This site on a eumetazoan YqaJ viral recombinase domain-containing protein mixes aromatic and aliphatic side chains with charged ones, across both helices and loops. A binder must cover the nonpolar surface while accommodating the polar groups around it.

Target sequence: MLNSIFENQDLSKVKSINHGKMKEKIARMTYAHKMQNKQKHFAVFDAGITVSPSTPYLAASPDGKIFDPSGSSKYGLLEIKCPFSKKDETLEQAAADPNFYLKLNEDGNFYLKSEHRSGYFAQVQGQLALTGLEWCDFCVYLSQSNEMCVDRIYFDQDYWSQELFPKLKEFYMKHALPFLVEREHDI

The starting design is a three-helix minibinder of 63 residues: MSEEELRRRLREIFRELKPRAELFFGPGAAAFALKMPFTAYLLARGLRRAAELFIEVVEEEER

Computed backbone of the complex, before any changes:
């Protein structure tokens, strides 16, 4: 009985990892089909790793790149989240949880809380800054309820230049780099 | 070095750095904050495969 308790903790983590990988593929396909129904030339591409020449000590790894000819800024990023803890809920139920990163606005649209402890807003902004693109579709897919929402988040230059970039630079210079130099032979 | 051994070493590095990043950025942002600089560091060293594996490792640890 004690052995099965510890096994359940390990299996739960493995289930969460496998759930996320598998459902991200489904979510990406679902997203692409949904958007192509609205705009037939809408396309989703695999994204590689991006390094900006001006900030060579930082790299971005978005979930995808988007072509959307519907607006003036036709290229954007895709970021997909498949939260395991909310997979059985509706979007309204998930957004009603004050500890979750989504909120429902007065217009009936779900959006990412910009100051949530998940750090997803920071992730989106950093990837936009490094790729030079103006928007990212933040896509949340609840895999059991089969509900999806998309929040198109635009690059916030002031947030990046005044808050996020200085903090990332300081972390890299003072905390990450000394550690990495010390461990150089391990890689 | 095999990819499995490299992945194991990268996971150990992530787990060791994670508490530092959590103190600096908060618990939810640590993975993102480690991915950006460490991926770039590995690429600058010419270790592209290691950079790709590190991204995979961090994403696995987040799930």
């Amino acid at each position: 009985m004690l052995n099965s308790i510890f096994e359940n903790q390990d299996l739960s983590k493995v289930k969460s990892i496998n759930h996320g990988k598998m459902k991200e593929k489904i979510a990406r396909m679902t997203y692409a089909h949904k958007m192509q129904n609205k705009q037939k030339h809408f396309a989703v591409f695999d994204a590689g790793i991006t390094v900006s020449p001006s900030t060579p000590y930082l790299a971005a790894s978005p979930d995808g790149k988007i072509f959307d000819p519907s607006g003036s800024s036709k290229y954007g990023l895709l970021e997909i989240k498949c939260p395991f803890s909310k997979k059985d809920e509706t979007l309204e139920q998930a957004a009603a949880d004050p500890n979750f990163y989504l909120k429902l606005n007065e217009d009936g649209n779900f959006y990412l809380k910009s100051e949530h402890r998940s750090g997803y807003f920071a992730q989106v902004q950093g990837q936009l800054a490094l790729t030079g693109l103006e928007w990212c579709d933040f896509c949340v897919y609840l895999s059991q309820s089969n509900e999806m929402c998309v929040d198109r988040i635009y690059f916030d230059q002031d947030y990046w230049s005044q808050e996020l970039f200085p903090k990332l630079k300081e972390f890299y210079m003072k905390h990450a780099l000394p550690f990495l130099v010390e461990r150089e032979h391990d890689i | 070095m095999s990819e499995e051994e490299l992945r194991r070493r990268l996971r150990e590095i992530f787990r060791e750095l994670k508490p530092r990043a959590e103190l600096f950025f908060g618990p939810g942002a640590a993975a993102f904050a480690l991915k950006m600089p460490f991926t770039a560091y590995l690429l600058a060293r010419g270790l592209r495969r290691a950079a790709e594996l590190f991204i995979e490792v961090v994403e696995e640890e987040e799930r």

The structures and binding outcomes that follow are all computational predictions, not measurements. Each variant is compared with its parent, the best design so far, and every change is made in the binder.

## Variant 1: Y41D

Tyr41, in binder helix 2, rests against target Leu177 and Leu180. The calculation strongly disfavors aspartate here and yields no reliable bound structure. A short, charged side chain is probably a poor cover for two leucines.

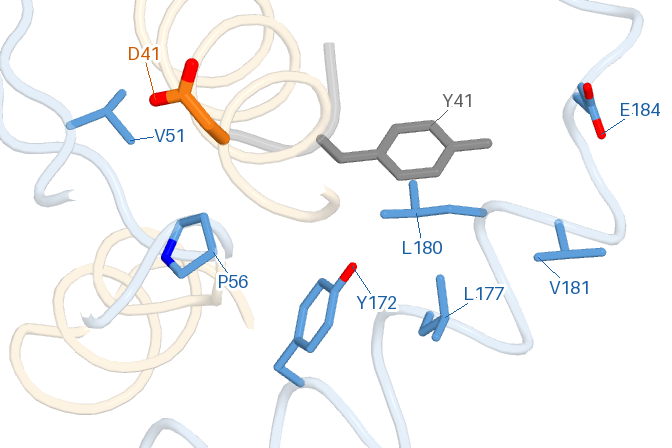
Y41D overlaid on the parent's pose near target Leu177 and Leu180, with the old side chain gray, the new one orange and target residues blue. Throughout, dashed lines are the polar contacts of just the one model drawn; only those that persist from model to model count as bonds in the text.

## Variant 2: R63H

The binder's last residue, Arg63, lies against target Lys21. Histidine leaves the ranking essentially unchanged and is not kept. It only grazes target Lys21 and Glu24, suggesting that this terminus contributes little.

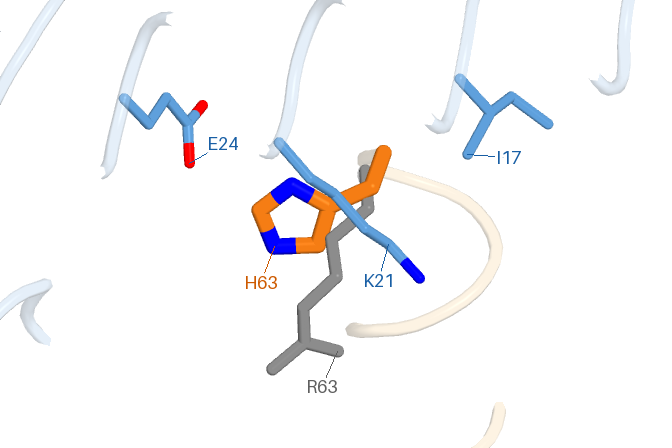
R63H near target Lys21 and Glu24, with the parent overlaid on the variant's pose.

## Variant 3: E16W

Glu16, in helix 1, contacts target Phe179 and forms a salt bridge with target Arg183. Tryptophan is disfavored. It keeps the Phe179 contact, but the bulky ring apparently fails to make up for the lost charge pair.

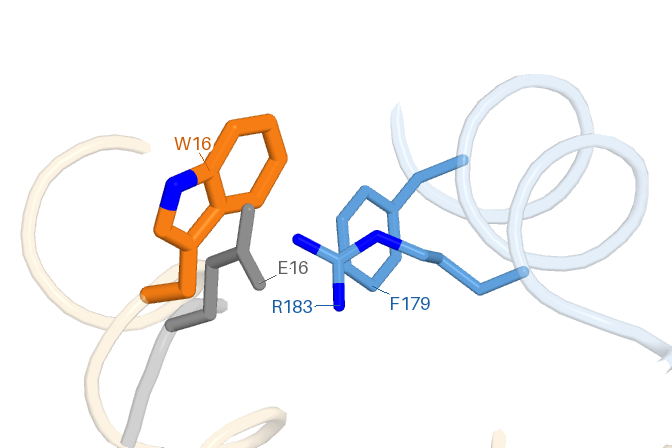
E16W beside target Phe179 and Arg183.

## Variant 4: R48K

Arg48, in helix 3, just reaches target Ile49. The calculation is indifferent to lysine, and the parent stands. Lys48 makes no lasting target contact, consistent with a peripheral position.

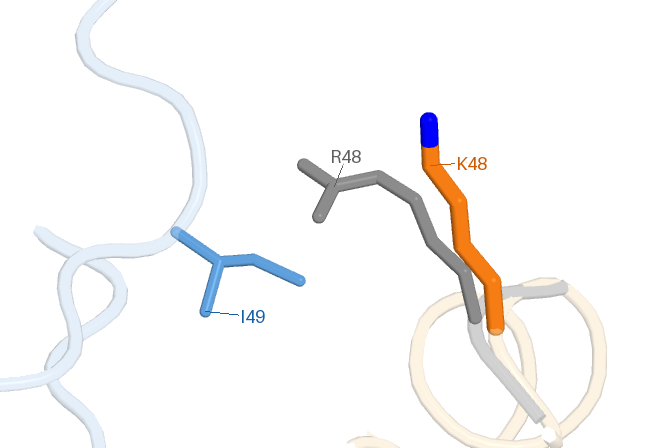
R48K near target Ile49.

## Variant 5: F25V

Phe25, in the loop after helix 1, covers target Lys167, Leu168 and Phe171. The calculation disfavors valine. Val25 reaches only Lys167, and binder Phe24 loses its packing against that lysine. The shorter side chain seems unable to span the patch.

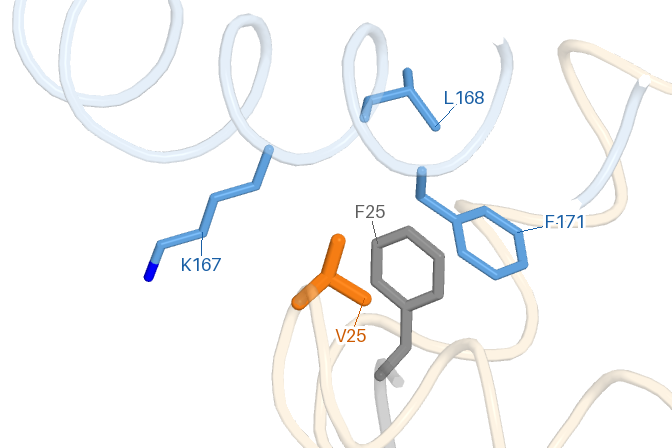
F25V with target Lys167, Leu168 and Phe171.

## Variant 6: F24Y+G26S+A29V

Phe24 ends helix 1 against target Lys167, Glu170, Phe171 and His175, its backbone hydrogen-bonded to Lys167. Loop residue Gly26 has no steady partner, while Ala29 in helix 2 skims target Arg117, Ser118 and Gly119. The combination is favored and becomes the parent.

Tyr24 keeps Phe171 and His175 and gains a hydrogen bond to the histidine. Ser26 brushes target His116 and Arg117, and Val29 meets target Ala122, although binder Phe32 leaves target Leu168. The new hydrogen bond and nonpolar packing may both help, but their effects cannot be separated.

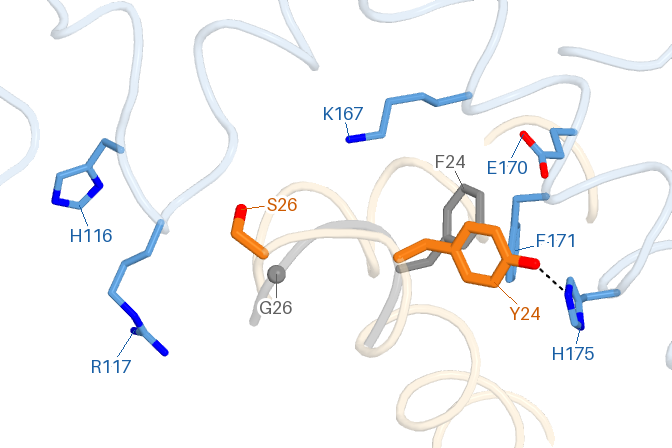
F24Y and G26S with target His116, Arg117, Phe171 and His175.

## Variant 7: L10M+G28I+A40G

Leu10, in helix 1, touches target Ile187. In helix 2, Gly28 shares a backbone hydrogen bond with target Arg117, and Ala40 sits against target Tyr57, Leu58 and Ala59. This variant is strongly disfavored, and its placement on the target is uncertain. Isoleucine could crowd the close backbone approach, and glycine could cost packing and helix stability, but no single change can be blamed.

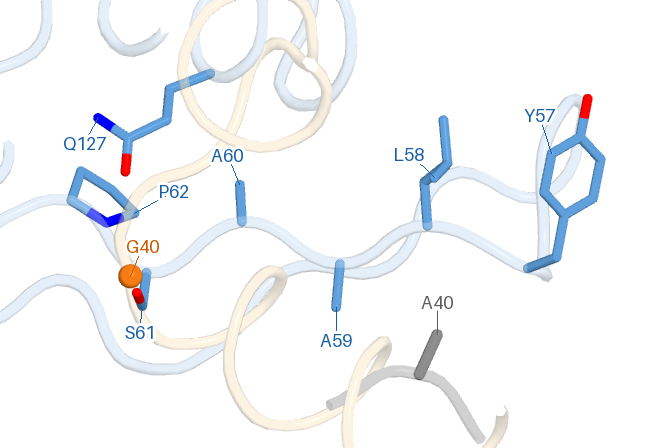
A40G overlaid on the parent's pose near target Tyr57, Leu58 and Ala59.

## Variant 8: L34V

Leu34, in helix 2, leans on target Phe171. Valine is favored by the calculation and carried forward. The Phe171 contact persists, while binder Met36 trades target Leu130 for Leu168. Binder Arg45 gains a hydrogen bond to the backbone of target Ile187, and binder Tyr41 loses one to target Glu184. The smaller residue may let the helix settle differently.

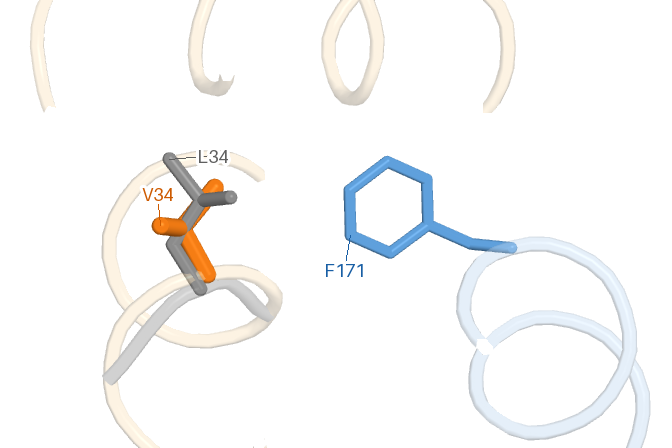
L34V beside target Phe171.

## Variant 9: R48D

Arg48 still has only a glancing contact with target Ile49. Reversing its charge makes no appreciable difference, so arginine stays. Like lysine, aspartate finds no steady partner, which suggests that charge matters little here.

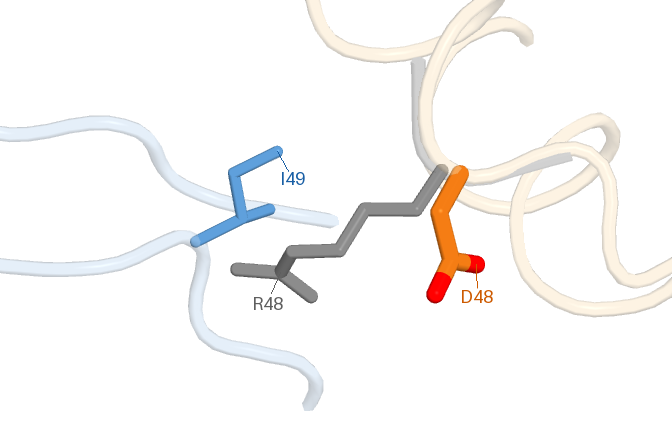
R48D near target Ile49.

## Variant 10: R45P

From helix 2, Arg45 hydrogen-bonds to the backbone of target Glu184 and Ile187. Proline is heavily disfavored, and no dependable complex emerges. It cannot donate these bonds and probably also distorts the helix.

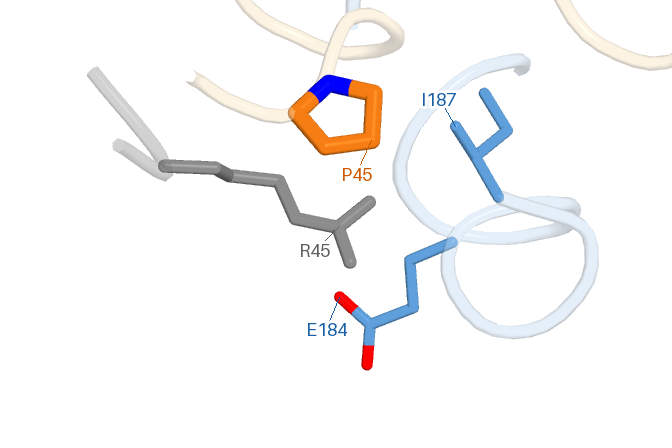
R45P overlaid on the parent's pose near target Glu184 and Ile187.

## Variant 11: A33D

Ala33, in helix 2, lightly contacts target Leu168 and Phe171. The calculation disfavors aspartate by a wide margin. Asp33 presses against Leu168, where shielding a carboxylate from water is likely costly. Binder Tyr41 and Arg45 gain polar contacts with target Glu184, but Arg45 loses both bonds to the target backbone, and binder Glu60 loses its salt bridge to target Lys21.

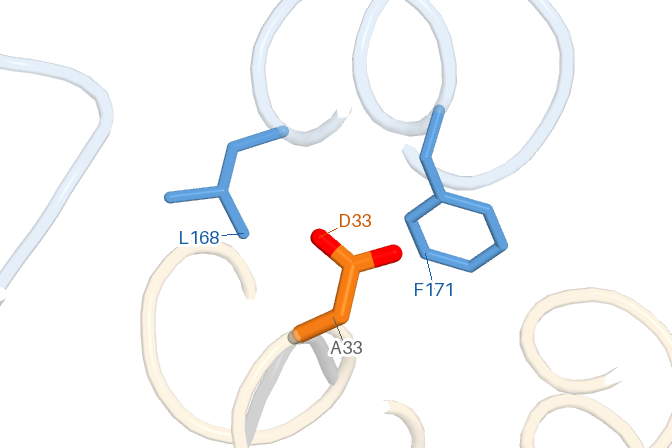
A33D with target Leu168 and Phe171.

## Variant 12: F38V

Phe38, in helix 2, spans target Leu180 and Ile187. The change is favored, giving a new parent. Val38 retains only Leu180, while binder Tyr41 gains packing against target Leu177. Binder Arg45 loses its bond to Ile187, and binder Glu60 disengages from target Ile17 and Lys21. Relief of crowding is possible, but the contacts alone do not explain the gain.

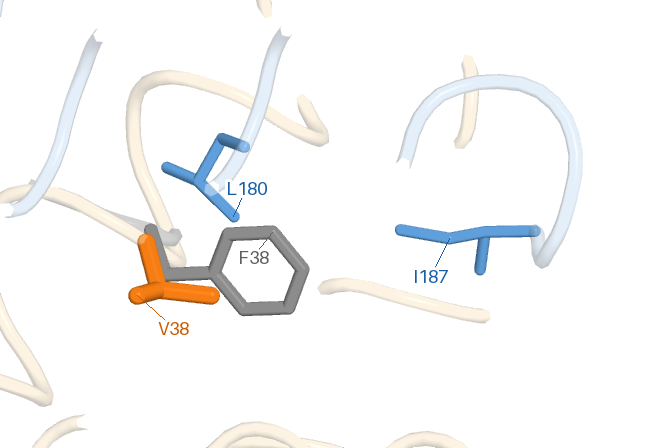
F38V with target Leu180 and Ile187.

## Variant 13: A21V+F25Y+A40F

Ala21, in helix 1, faces target Phe171. Phe25 contacts target Lys167 and Leu168, and Ala40 meets the target loop from Tyr57 to Ala59. Together the changes are strongly disfavored. Val21 keeps Phe171, though binder Tyr24 loses it, and Tyr25 hydrogen-bonds to the Leu168 backbone. Phe40 exchanges Ala59 for target Tyr172. Added bulk at either alanine position may disturb the fit.

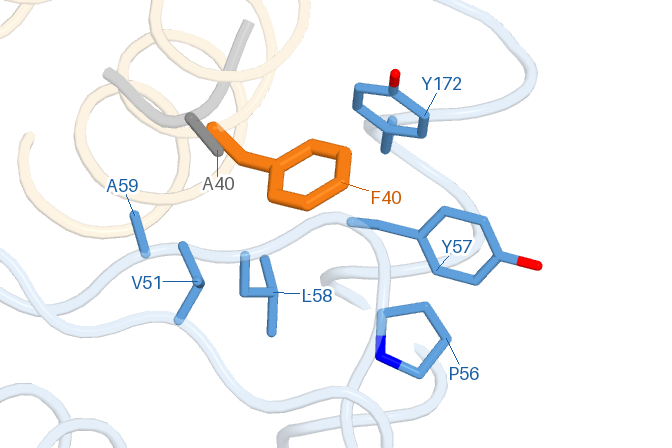
A40F with target Tyr57, Leu58, Ala59 and Tyr172.

## Variant 14: E16Y+R20Q+F25Y

In helix 1, Glu16 engages target Phe179 and Arg183, and Arg20 lies along target His175. Phe25 covers target Lys167 and Leu168. The variant ranks about level with the parent, which is retained. Tyr16 and Gln20 preserve the packing, but the Arg183 salt bridge disappears. Tyr25 adds packing against target Leu164 and hydrogen bonds to the Leu164 and Leu168 backbone. Gains may offset losses, and the salt bridge appears dispensable in this combination.

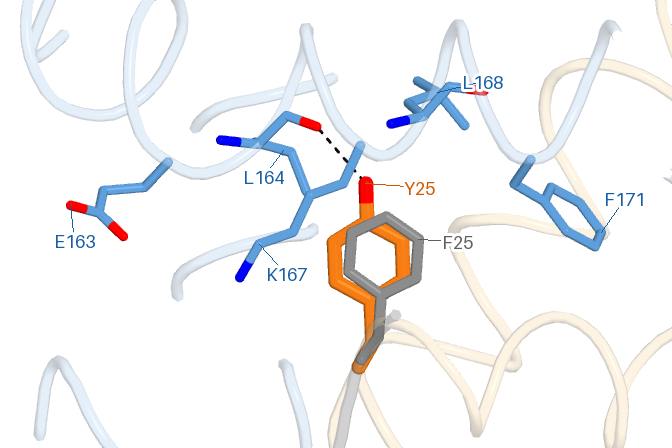
F25Y with target Leu164, Lys167 and Leu168.

## Variant 15: R20L

Arg20, which rests on target His175, is now changed alone. Leucine is neither favored nor disfavored and is not adopted. It keeps the histidine contact, as glutamine does, so positive charge seems unnecessary here.

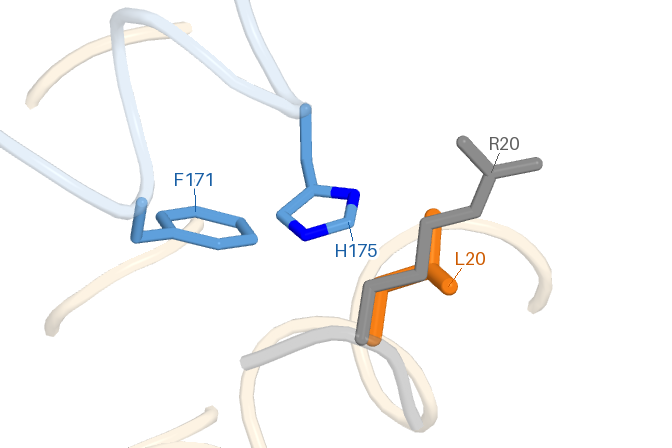
R20L near target Phe171 and His175.

## Variant 16: L17S+A40Y+I55L

Leu17 in helix 1 contacts target Phe179, Ala40 adjoins target Tyr57 through Ala59, and Ile55 in helix 3 meets target Ile49 and Ser61. The calculation strongly disfavors this set. Ser17 scarcely reaches target Phe171 and Phe179, Tyr40 swaps Ala59 for target Val51, and Leu55 keeps both partners. Lost nonpolar cover at position 17 and excess bulk at 40 are both plausible causes.

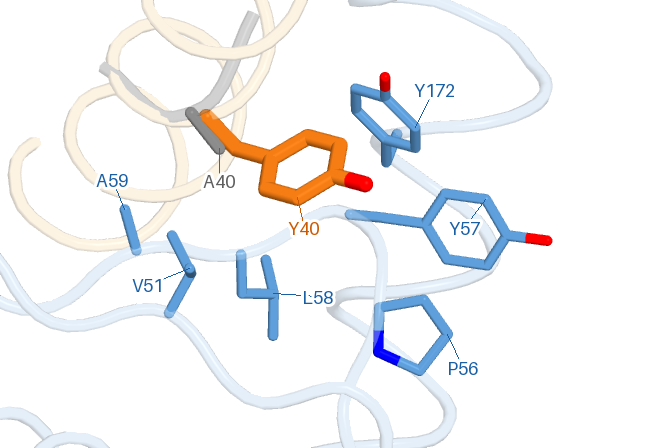
A40Y with target Val51, Tyr57, Leu58 and Ala59.

## Variant 17: I13L+V29E+R45P

Ile13, in helix 1, touches target Phe179 and Ile187. Val29 sits on target Ala122, and Arg45 bonds to the backbone of target Glu184. The variant is sharply disfavored and cannot be placed reliably. Proline, damaging alone in an earlier parent, may be sufficient cause, though a charge beside Ala122 could contribute.

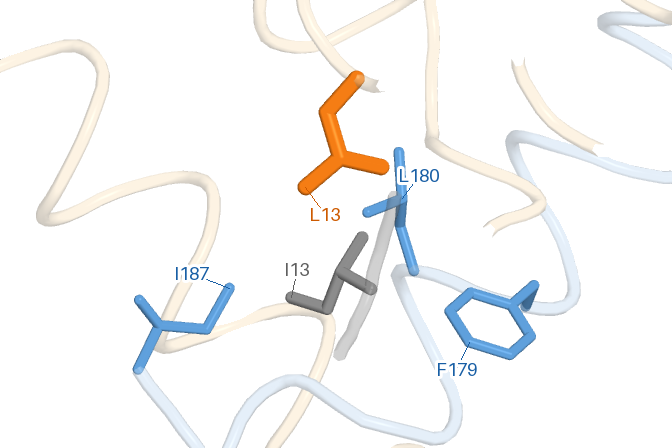
I13L overlaid on the parent's pose near target Phe179, Leu180 and Ile187.

## Variant 18: F25A

The Phe25 ring lies across target Lys167 and Leu168. Trimming it to alanine is disfavored. Ala25 has no persistent target contact, supporting the inference from valine that this position needs reach.

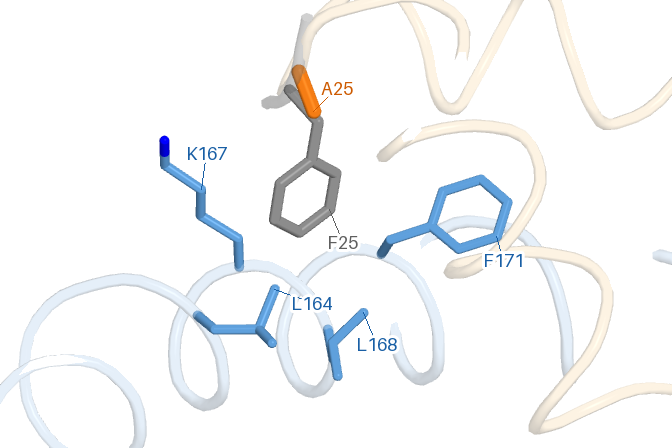
F25A with target Leu164, Lys167, Leu168 and Phe171.

## The resulting design and the site's preferences

The best design carries F24Y+G26S+A29V+L34V+F38V. The calculation strongly favors it over the start and predicts its interface with confidence.

Final sequence: MSEEELRRRLREIFRELKPRAELYFSPGVAAFAVKMPVTAYLLARGLRRAAELFIEVVEEEER

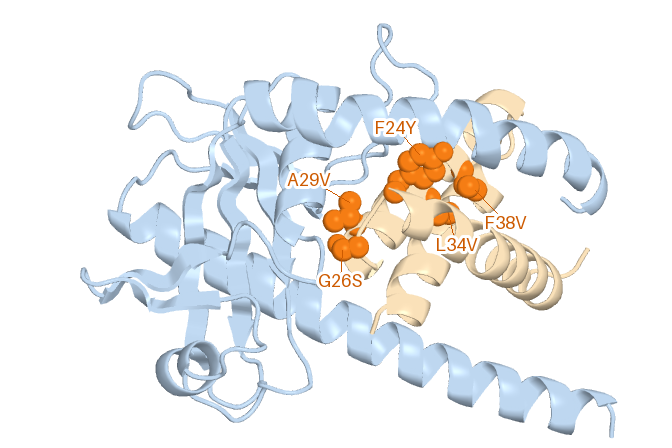
The final complex, with the target pale blue, the binder pale orange and side chains that differ from the start as orange spheres.

The predictions favor a largely nonpolar face centered on binder helix 2. Its Met36, Pro37, Thr39 and Ala40 cover the target loop around Leu58, its Val29 and Phe32 meet target Ala122, and its Tyr41 covers target Leu177 and Leu180. From helix 1, Ile13 and Leu17 lie on target Phe179, and Tyr24 on target Phe171 and His175. Binder Gly28, Met36 and Arg45 add hydrogen bonds to the target backbone.

Preferred size depends on position. The calculation favors aromatic rings at binder positions 25 and 41, but valine over the larger starting residues at 34 and 38. Alanine looks safest at 40, although its replacements appear only in combinations, while 20, 48 and 63 tolerate the changes tried. The predictions argue against aspartate facing target leucines at 33 or 41, proline at 45, tryptophan at 16 and short side chains at 25.